User: What surface of the target does this minibinder cover? The target is a CBS domain-containing protein from a Gammaproteobacteria bacterium.

Target sequence: MKKVPTLKAAMTPFPYSVQLETTLTTVRKLIQDHNIHHIPVMNSGEIVGVITGGDVEAREKMVNGDNEQSLEVLHVHMSKPYIVDINEPFENVLLTMADKHIGATVITKHGKLVGVFTYIDACRYFGEYLQAKFPKINGNDAA

Starting binder: LKYAKRFGRGHTGLVDRFVADVRSRNLSEGEIVELFLDLFDLFVFIYVEDDPDNPLSEEELEEAKQEMFEVSMALLAAQ

Modelled complex:
């Protein structure tokens, strides 16, 4: 029995998140410790952005000097987040990310943050899909 | 290890996510248990509530919780 591929199946669940007041030092630690690159930003229970390692690096380059260690997420420019419900058709998310050059989708269920879906997640999902659909066959066909 | 194999391992698995978090932090025993229960509640919310593909009974959910916690603690102890 075949199932249509879903966003829920492809996403990274249990996402780490940060607040506007979280320091960039803490953000870098999360990135390093968990090998993640897109972190949803929360403000009073609302999703207000996605911060990336690139965003942190760009902001820190602008404060080249003595006072950079007090920077917080609120000091970082972030694009408006792309947020979808967990039941959004998977193909819509994929095509929107490609068409609008969006690196990460924030996924909600009943308005609650439940997952993140990135280009890396898309690559992993498709790679695993191909392995499952076209399993490797040994070239040793003695028969 | 029925539930740990199905839901717990891999980059999307609850057990691996929990173990990674505990290893990166300095948590008390109470905090470790609380973290696990919070992640398990989120797992139920995402994958069991309103999901006809995963109709786990309350008994099965309790078995899954206990099994995945035990597997998690065994993995942490192996370090």
């Amino acid at each position: 029995m075949k199932k249509v591929p879903t966003l829920k199946a492809a996403m990274t669940p249990f996402p780490y998140s940060v607040q506007l007041e979280t320091t960039l030092t803490t953000v870098r630690k999360l990135i390093q410790d968990h090998n993640i690159h897109h972190i949803p930003v929360m403000n009073s229970g609302e999703i207000v952005g996605v911060i990336t390692g690139g965003d942190v690096e760009a902001r820190e380059k602008m404060v080249n000097g003595d006072n950079e260690q007090s920077l917080e997420v609120l000091h970082v420019h972030m694009s408006k987040p792309y947020i979808v419900d967990i039941n959004e058709p998977f193909e819509n998310v994929l095509l929107t990310m490609a068409d609008k050059h969006i690196g990460a989708t924030v996924i909600t269920k009943h308005g609650k943050l439940v997952g993140v879906f990135t280009y890396i997640d898309a690559c992993r999902y498709f790679g695993e899909y191909l392995q499952a659909k076209f399993p490797k066959i040994n070239g040793n066909d003695a028969a | 290890l029925k539930y740990a194999k199905r839901f717990g391992r891999g980059h999307t698995g609850l057990v691996d996510r929990f173990v990674a978090d505990v290893r990166s932090r300095n948590l008390s025993e109470g905090e470790i248990v609380e973290l696990f229960l919070d992640l398990f509640d989120l797992f139920v919310f995402i994958y069991v509530e309103d999901d006809p593909d995963n109709p786990l009974s309350e008994e099965e959910l309790e078995e899954a919780k206990q099994e995945m916690f035990e597997v998690s603690m065994a993995l942490l102890a192996a370090q």

Advisor: It covers the target's loop around Pro13, Phe14 and Tyr16, the nearby helix residue Lys8, and a stretch of strands from Lys109 to Val114. The binder faces these mainly with its second and third helices and the loop that follows. All structures and effects on binding here are computed by prediction, not measured. Each round is compared with the parent sequence, the best design up to that point.

User: What does changing the binder's glutamate 34 to glutamine, in the third helix, do?

Advisor: It is predicted to strengthen binding, and Gln34 enters the parent sequence. Neither side chain holds a steady target contact, so the effect of removing the charge is presumably indirect. Binder Arg9 gains contact with target Ala10 and a salt bridge to Asp121, though it also nears the like-charged Arg124. Meanwhile, binder His11, Thr12 and Ser24 lose contacts with target Arg124, Pro13 and Asp33, respectively.

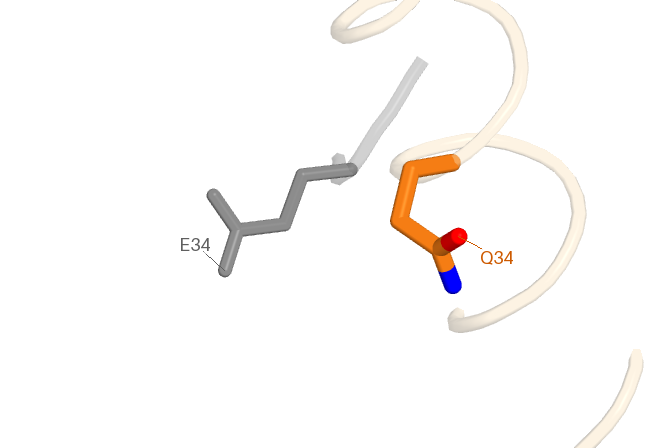
Binder glutamate 34 to glutamine, old side chain gray and new orange, with target residues, blue in other close-ups, too distant to draw. In every panel, a dashed line is a polar contact in that particular model; a bond that most other predictions lack is treated as absent in the text.

User: What about aspartate 21 to asparagine in the second helix, with phenylalanine 45 to tyrosine in the third?

Advisor: Predicted binding weakens sharply, so the parent stands. Asn21 loses the aspartate's hydrogen bond to target Tyr16. Tyr45 adds hydrogen bonds to target His110 and the Lys109 backbone, but gives up the phenylalanine's packing against His110 and Lys112, and binder Ile46 loses its backbone bond to Lys109. Either substitution could be responsible.

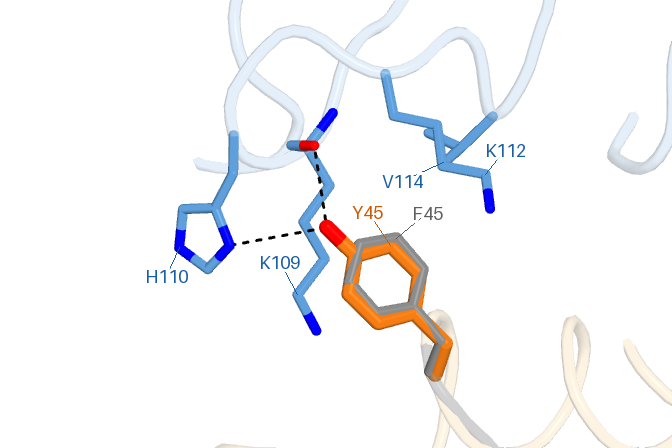
Binder phenylalanine 45 to tyrosine, beside target Lys109, His110, Lys112 and Val114.

User: And aspartate 21 to glutamate, with aspartate 50 to methionine in the loop?

Advisor: This pair is also predicted to weaken binding greatly. Glu21 keeps the charge but only grazes target Tyr16, perhaps because it is too long for the hydrogen bond. Position 50 makes little contact either way, while binder Phe45 slips off target His110. The two effects cannot be separated.

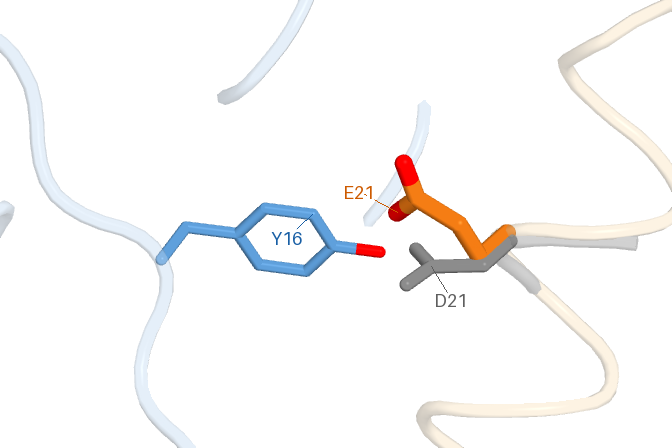
Binder aspartate 21 to glutamate, beside target Tyr16.

User: How does isoleucine 46 to phenylalanine fare with glutamate 49 to aspartate?

Advisor: Binding is predicted to be far weaker, and the binder cannot be placed reliably. In the parent, Ile46 on the third helix rests against target Phe14 and Val114, and both it and the loop residue Glu49 hydrogen-bond through their backbones to target Lys109. A ring might crowd that spot, though this pair alone cannot show it.

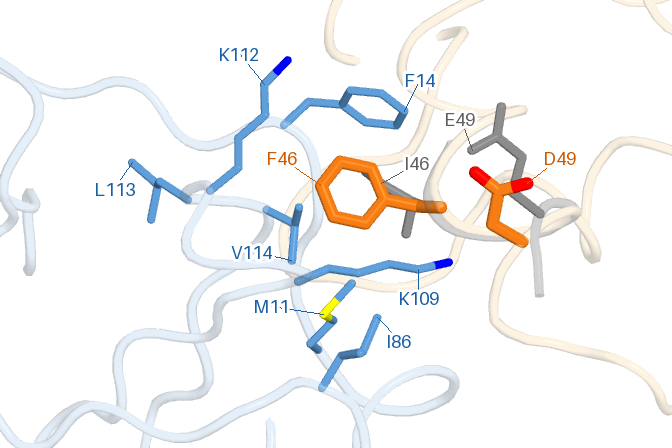
Binder isoleucine 46 to phenylalanine and glutamate 49 to aspartate, overlaid on the parent's pose near target Phe14, Lys109 and Val114.

User: What happens with leucine 14 to phenylalanine, in the second helix?

Advisor: Predicted binding is essentially unchanged, and the parent keeps leucine. Both side chains lie against the target's own Phe14, and binder Arg9 adds a hydrogen bond to the backbone of target Ala10. Either hydrophobic group appears adequate here.

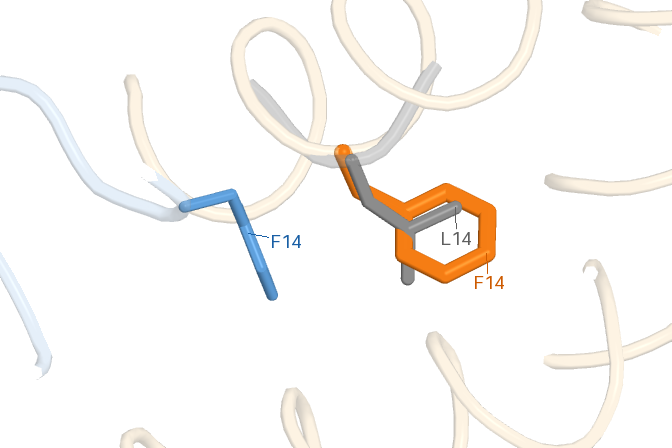
Binder leucine 14 to phenylalanine, beside target Phe14.

User: And leucine 14 to tyrosine, with arginine 17 to aspartate in the same helix?

Advisor: Together they are predicted to weaken binding severely. Tyr14 still meets target Phe14, but Asp17 has no lasting contact, and binder Arg9 leaves target Ala10. Arg17 hydrogen-bonds to the backbone of target Phe14 and Pro15 and lies against Phe14 and Tyr16. A short acid cannot donate those bonds, making it the likelier cause, although the tyrosine may contribute.

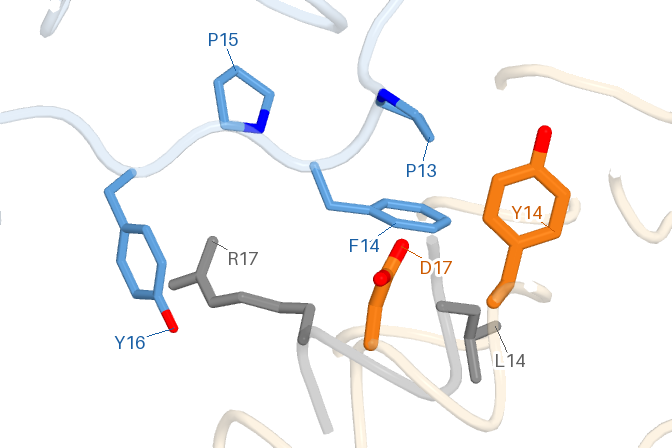
Binder arginine 17 to aspartate and leucine 14 to tyrosine, beside target Pro13, Phe14, Pro15 and Tyr16.

User: What about leucine 39 to methionine in the third helix, with glutamate 49 to arginine?

Advisor: The prediction shows no real change in binding, so neither is kept. Met39 settles against target Phe14, which leucine only brushes, and Arg49 preserves the backbone bond to target Lys109. Binder Asp21 loses its hydrogen bond to target Tyr16, so that bond is apparently not always essential.

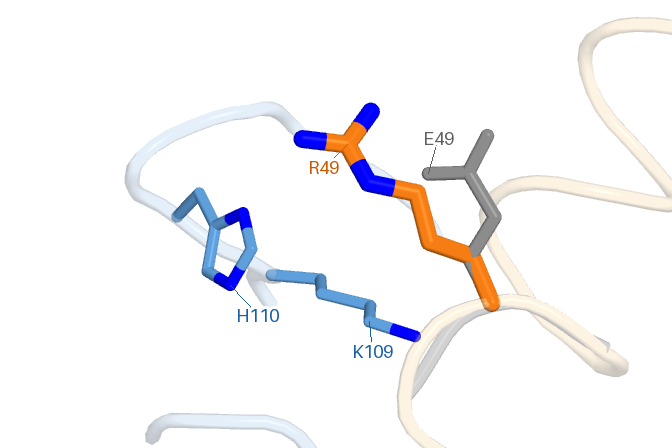
Binder glutamate 49 to arginine, beside target Lys109 and His110.

User: What comes of arginine 17 to tryptophan with isoleucine 46 to leucine?

Advisor: Predicted binding falls steeply, with no dependable placement of the binder. Both original residues contact target Phe14. Tryptophan probably cannot reproduce arginine's hydrogen bonds, and leucine branches differently from isoleucine, so either could spoil the fit.

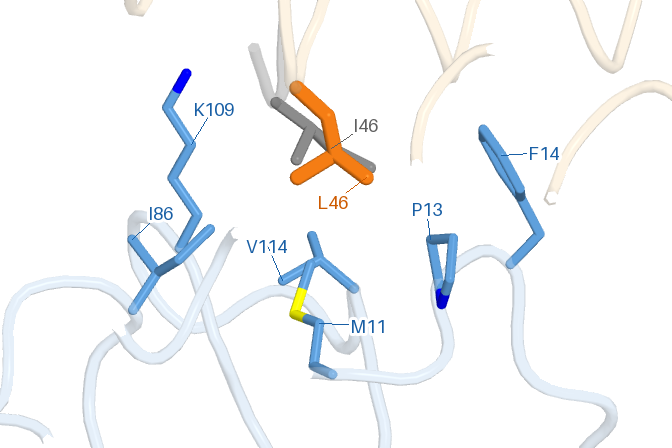
Binder isoleucine 46 to leucine, near target Phe14, Lys109 and Val114.

User: And leucine 14 to lysine?

Advisor: That substitution is predicted to weaken binding drastically, leaving the binder's position uncertain. It puts a charge where leucine covers the ring of target Phe14. Since phenylalanine is tolerated, the position seems to need hydrophobic character.

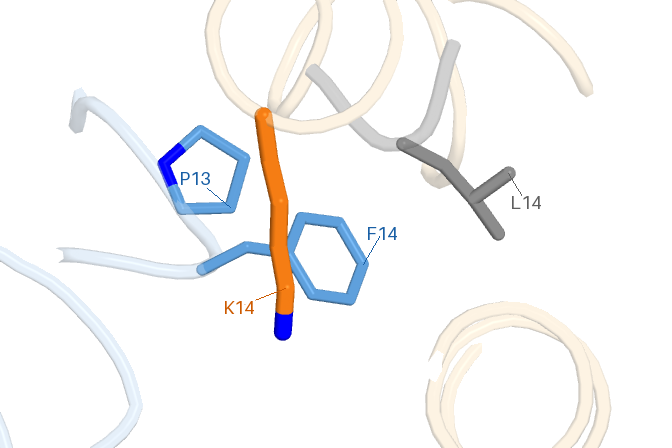
Binder leucine 14 to lysine, overlaid on the parent's pose near target Pro13 and Phe14.

User: What does glutamate 49 to glutamine do?

Advisor: It leaves predicted binding about level, and the parent stays. The hydrogen bond to target Lys109 comes from the binder's backbone and persists, suggesting that the negative charge is dispensable.

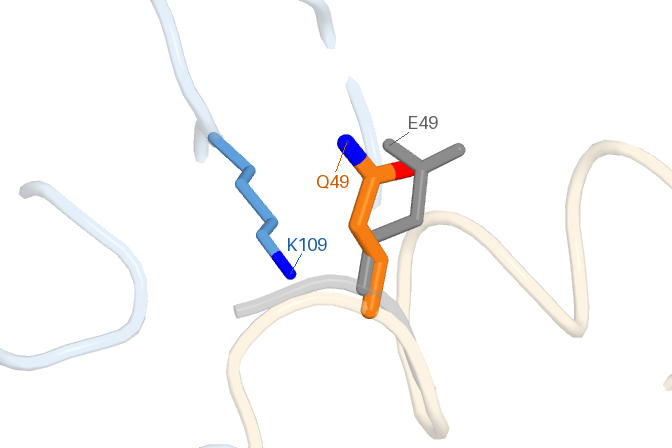
Binder glutamate 49 to glutamine, beside target Lys109.

User: How about arginine 9 to valine, in the second helix?

Advisor: Binding is predicted to stay much the same, so arginine remains. Valine trades contact with target Ala10, hydrogen bonds to Met11 and Thr12, and the Asp121 salt bridge for packing against Ala9 and Pro13. It also removes a positive charge near target Arg124. These changes may cancel, which cautions against crediting Arg9's contacts for the first round's gain.

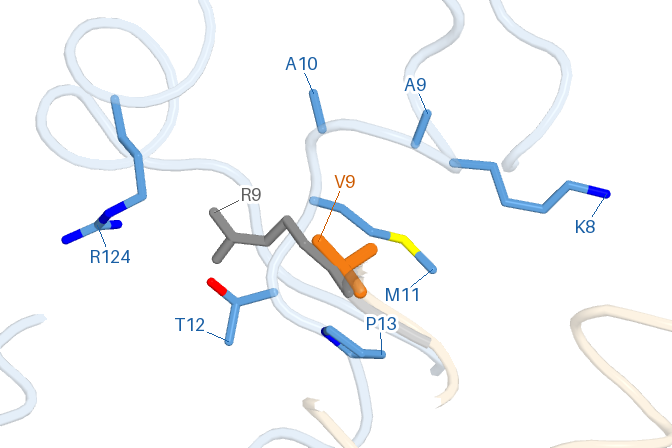
Binder arginine 9 to valine, near target Ala9, Ala10, Met11, Thr12, Pro13 and Arg124.

User: And leucine 14 to phenylalanine, with phenylalanine 45 to arginine?

Advisor: A large loss of binding is predicted, and no trustworthy arrangement emerges. The substitution at 14 is neutral alone, which points to Arg45. It replaces a ring lying against target Lys109, His110, Lys112 and Val114 with a positive charge that the lysines probably repel.

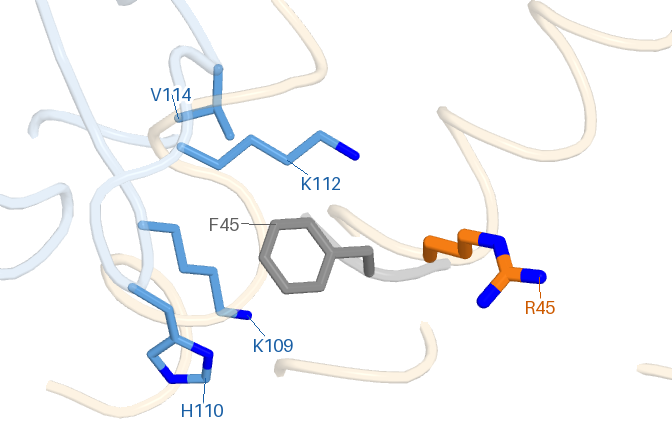
Binder phenylalanine 45 to arginine, overlaid on the parent's pose near target Lys109, His110, Lys112 and Val114.

User: What about leucine 39 to glycine?

Advisor: It is predicted to weaken binding considerably. Both residues have only marginal contact with target Phe14, so direct packing does not explain it. Glycine may loosen the helix or the binder's core. Binder Arg17 loses its bond to the target's Phe14 backbone and Arg9 loses target Ala10 and Asp121, while new contacts with target Pro13, Tyr16 and Lys112 apparently do not compensate.

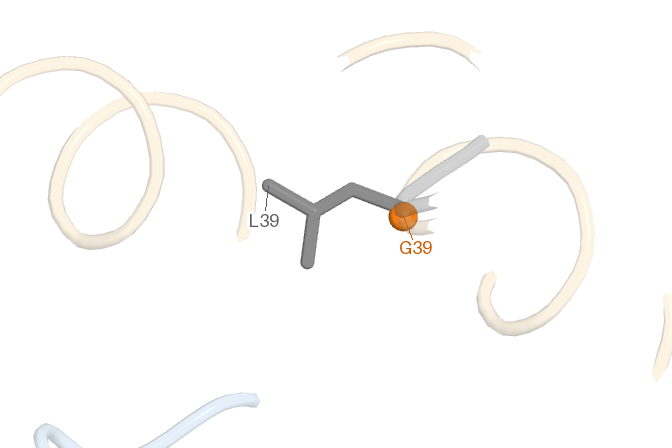
Binder leucine 39 to glycine, the old binder overlaid on the new pose, with no target residue near enough to draw.

User: And glycine 10 to tyrosine, in the second helix?

Advisor: Much weaker binding is predicted. Glycine just skims target Phe14, whereas tyrosine lies against target Ala9, and binder Arg9 moves away from target Ala10, Asp121 and Arg124. The ring may be too bulky for this close approach.

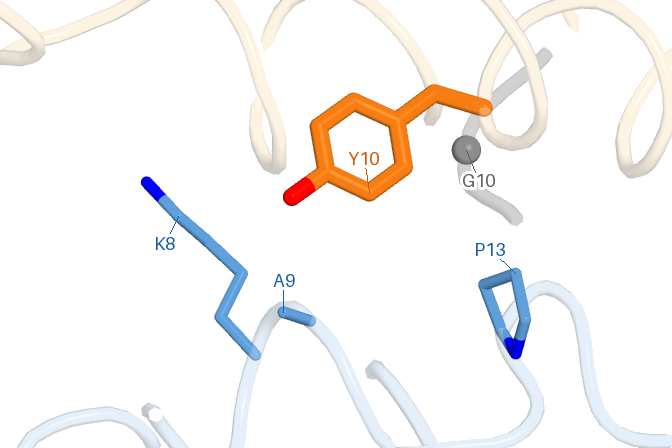
Binder glycine 10 to tyrosine, near target Lys8, Ala9 and Pro13.

User: What follows from leucine 14 to isoleucine with glutamate 49 to leucine?

Advisor: The pair is predicted to weaken binding substantially. Ile14 still contacts target Phe14, but Leu49 loses the backbone bond to target Lys109. The binder shifts, and its Arg9 again leaves target Ala10, Asp121 and Arg124. Either substitution might drive that movement.

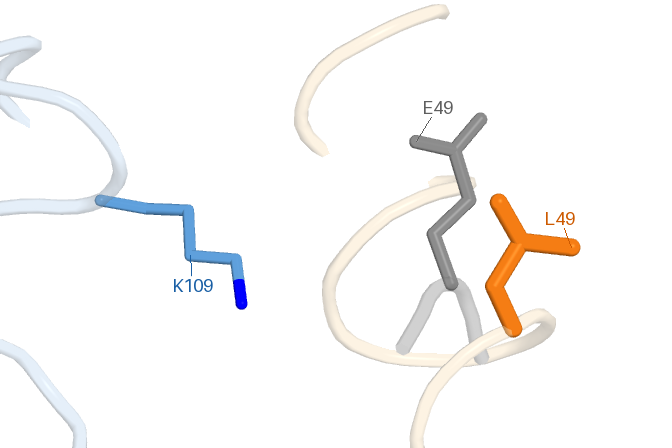
Binder glutamate 49 to leucine, beside target Lys109.

User: And phenylalanine 45 to asparagine?

Advisor: Predicted binding drops a long way. Asparagine only skirts target Lys109 and His110, losing both the ring's packing and the backbone bond to Lys109. Binder Arg17 also loses its bond to target Phe14 and its packing with Tyr16, despite new contacts elsewhere. A small polar side chain seems unable to cover this patch.

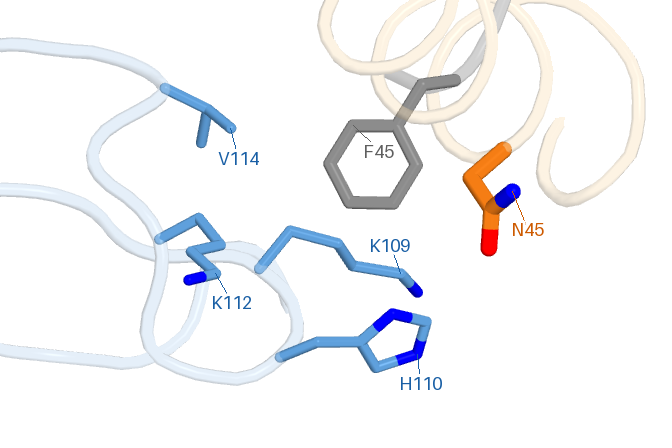
Binder phenylalanine 45 to asparagine, beside target Lys109, His110, Lys112 and Val114.

User: What about glutamate 49 to aspartate by itself?

Advisor: No appreciable change in binding is predicted, and it is not adopted. The backbone bond to target Lys109 survives. This suggests that isoleucine 46 to phenylalanine is the damaging half of the fourth round.

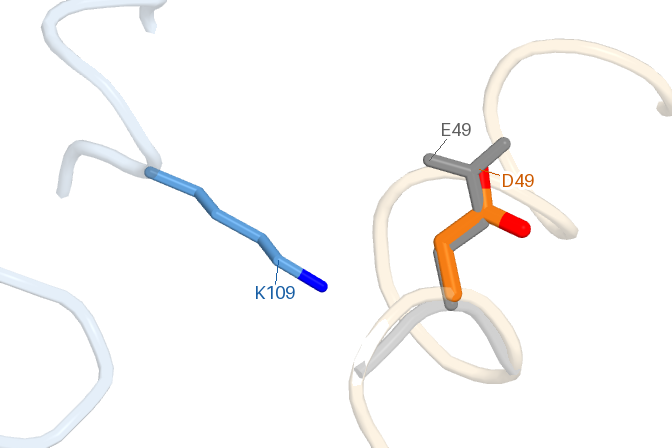
Binder glutamate 49 to aspartate, beside target Lys109.

User: And glutamate 49 to arginine by itself?

Advisor: It is predicted to weaken binding. The backbone bond holds, but a positive charge near target Lys109 may be unfavorable. Binder Arg9 loses its contacts with target Ala10 and Asp121, while His11, Thr12 and Ser24 regain their starting ones. The neutral result alongside Met39 hints that methionine offsets this cost.

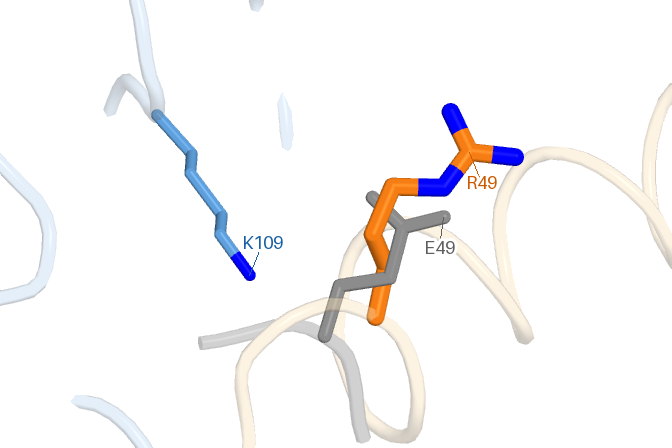
Binder glutamate 49 to arginine, beside target Lys109.

User: What about histidine 11 to phenylalanine in the second helix, with leucine 42 to glutamate in the third?

Advisor: These are predicted to strengthen binding, and both enter the parent sequence. Glu42 keeps leucine's contact with target Phe14 and adds a salt bridge to target Lys112, while neither residue at 11 contacts the target steadily. The salt bridge is a plausible explanation, but neither substitution is tested alone.

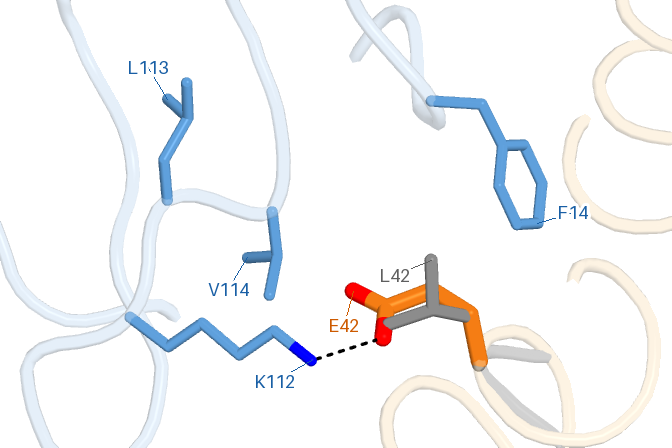
Binder leucine 42 to glutamate, near target Phe14, Lys112, Leu113 and Val114.

User: Which design is best overall?

Advisor: The one carrying Phe11, Gln34 and Glu42. Its modelled interface is confident, and it is predicted to bind far more strongly than the starting binder.

Final binder: LKYAKRFGRGFTGLVDRFVADVRSRNLSEGEIVQLFLDLFDEFVFIYVEDDPDNPLSEEELEEAKQEMFEVSMALLAAQ

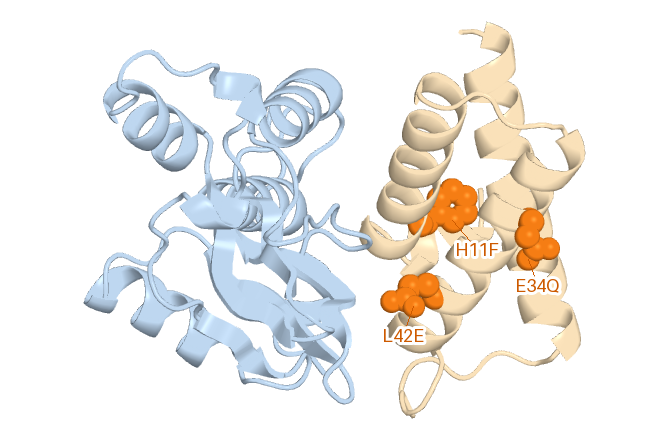
The final complex, target pale blue and binder pale orange, with side chains that differ from the start as orange spheres.

User: So what does this target want from a binder?

Advisor: The predictions favor hydrophobic cover for target Phe14, supplied by leucine or phenylalanine at binder position 14, together with Leu39, Phe43 and Ile46. They favor phenylalanine at 45 against the target's Lys109 to Val114 stretch. Arg17 and Asp21 provide hydrogen bonds along the target's Phe14 to Tyr16 loop and seem worth keeping, though they and Ile46 are only varied in pairs.

Around that center, acids at binder positions 42 and 51 complement target Lys112 and Lys8. Position 49 bonds to target Lys109 through its backbone and accepts glutamate, aspartate or glutamine. Position 9 takes arginine or valine, and away from the interface, glutamine is preferred to glutamate at 34.

The predictions disfavor lysine at 14, a bulky ring at 10 and probably at 46, glycine at 39, and a small polar residue at 45. Positive charge at 45 or 49, close to the target's lysines, also looks best avoided.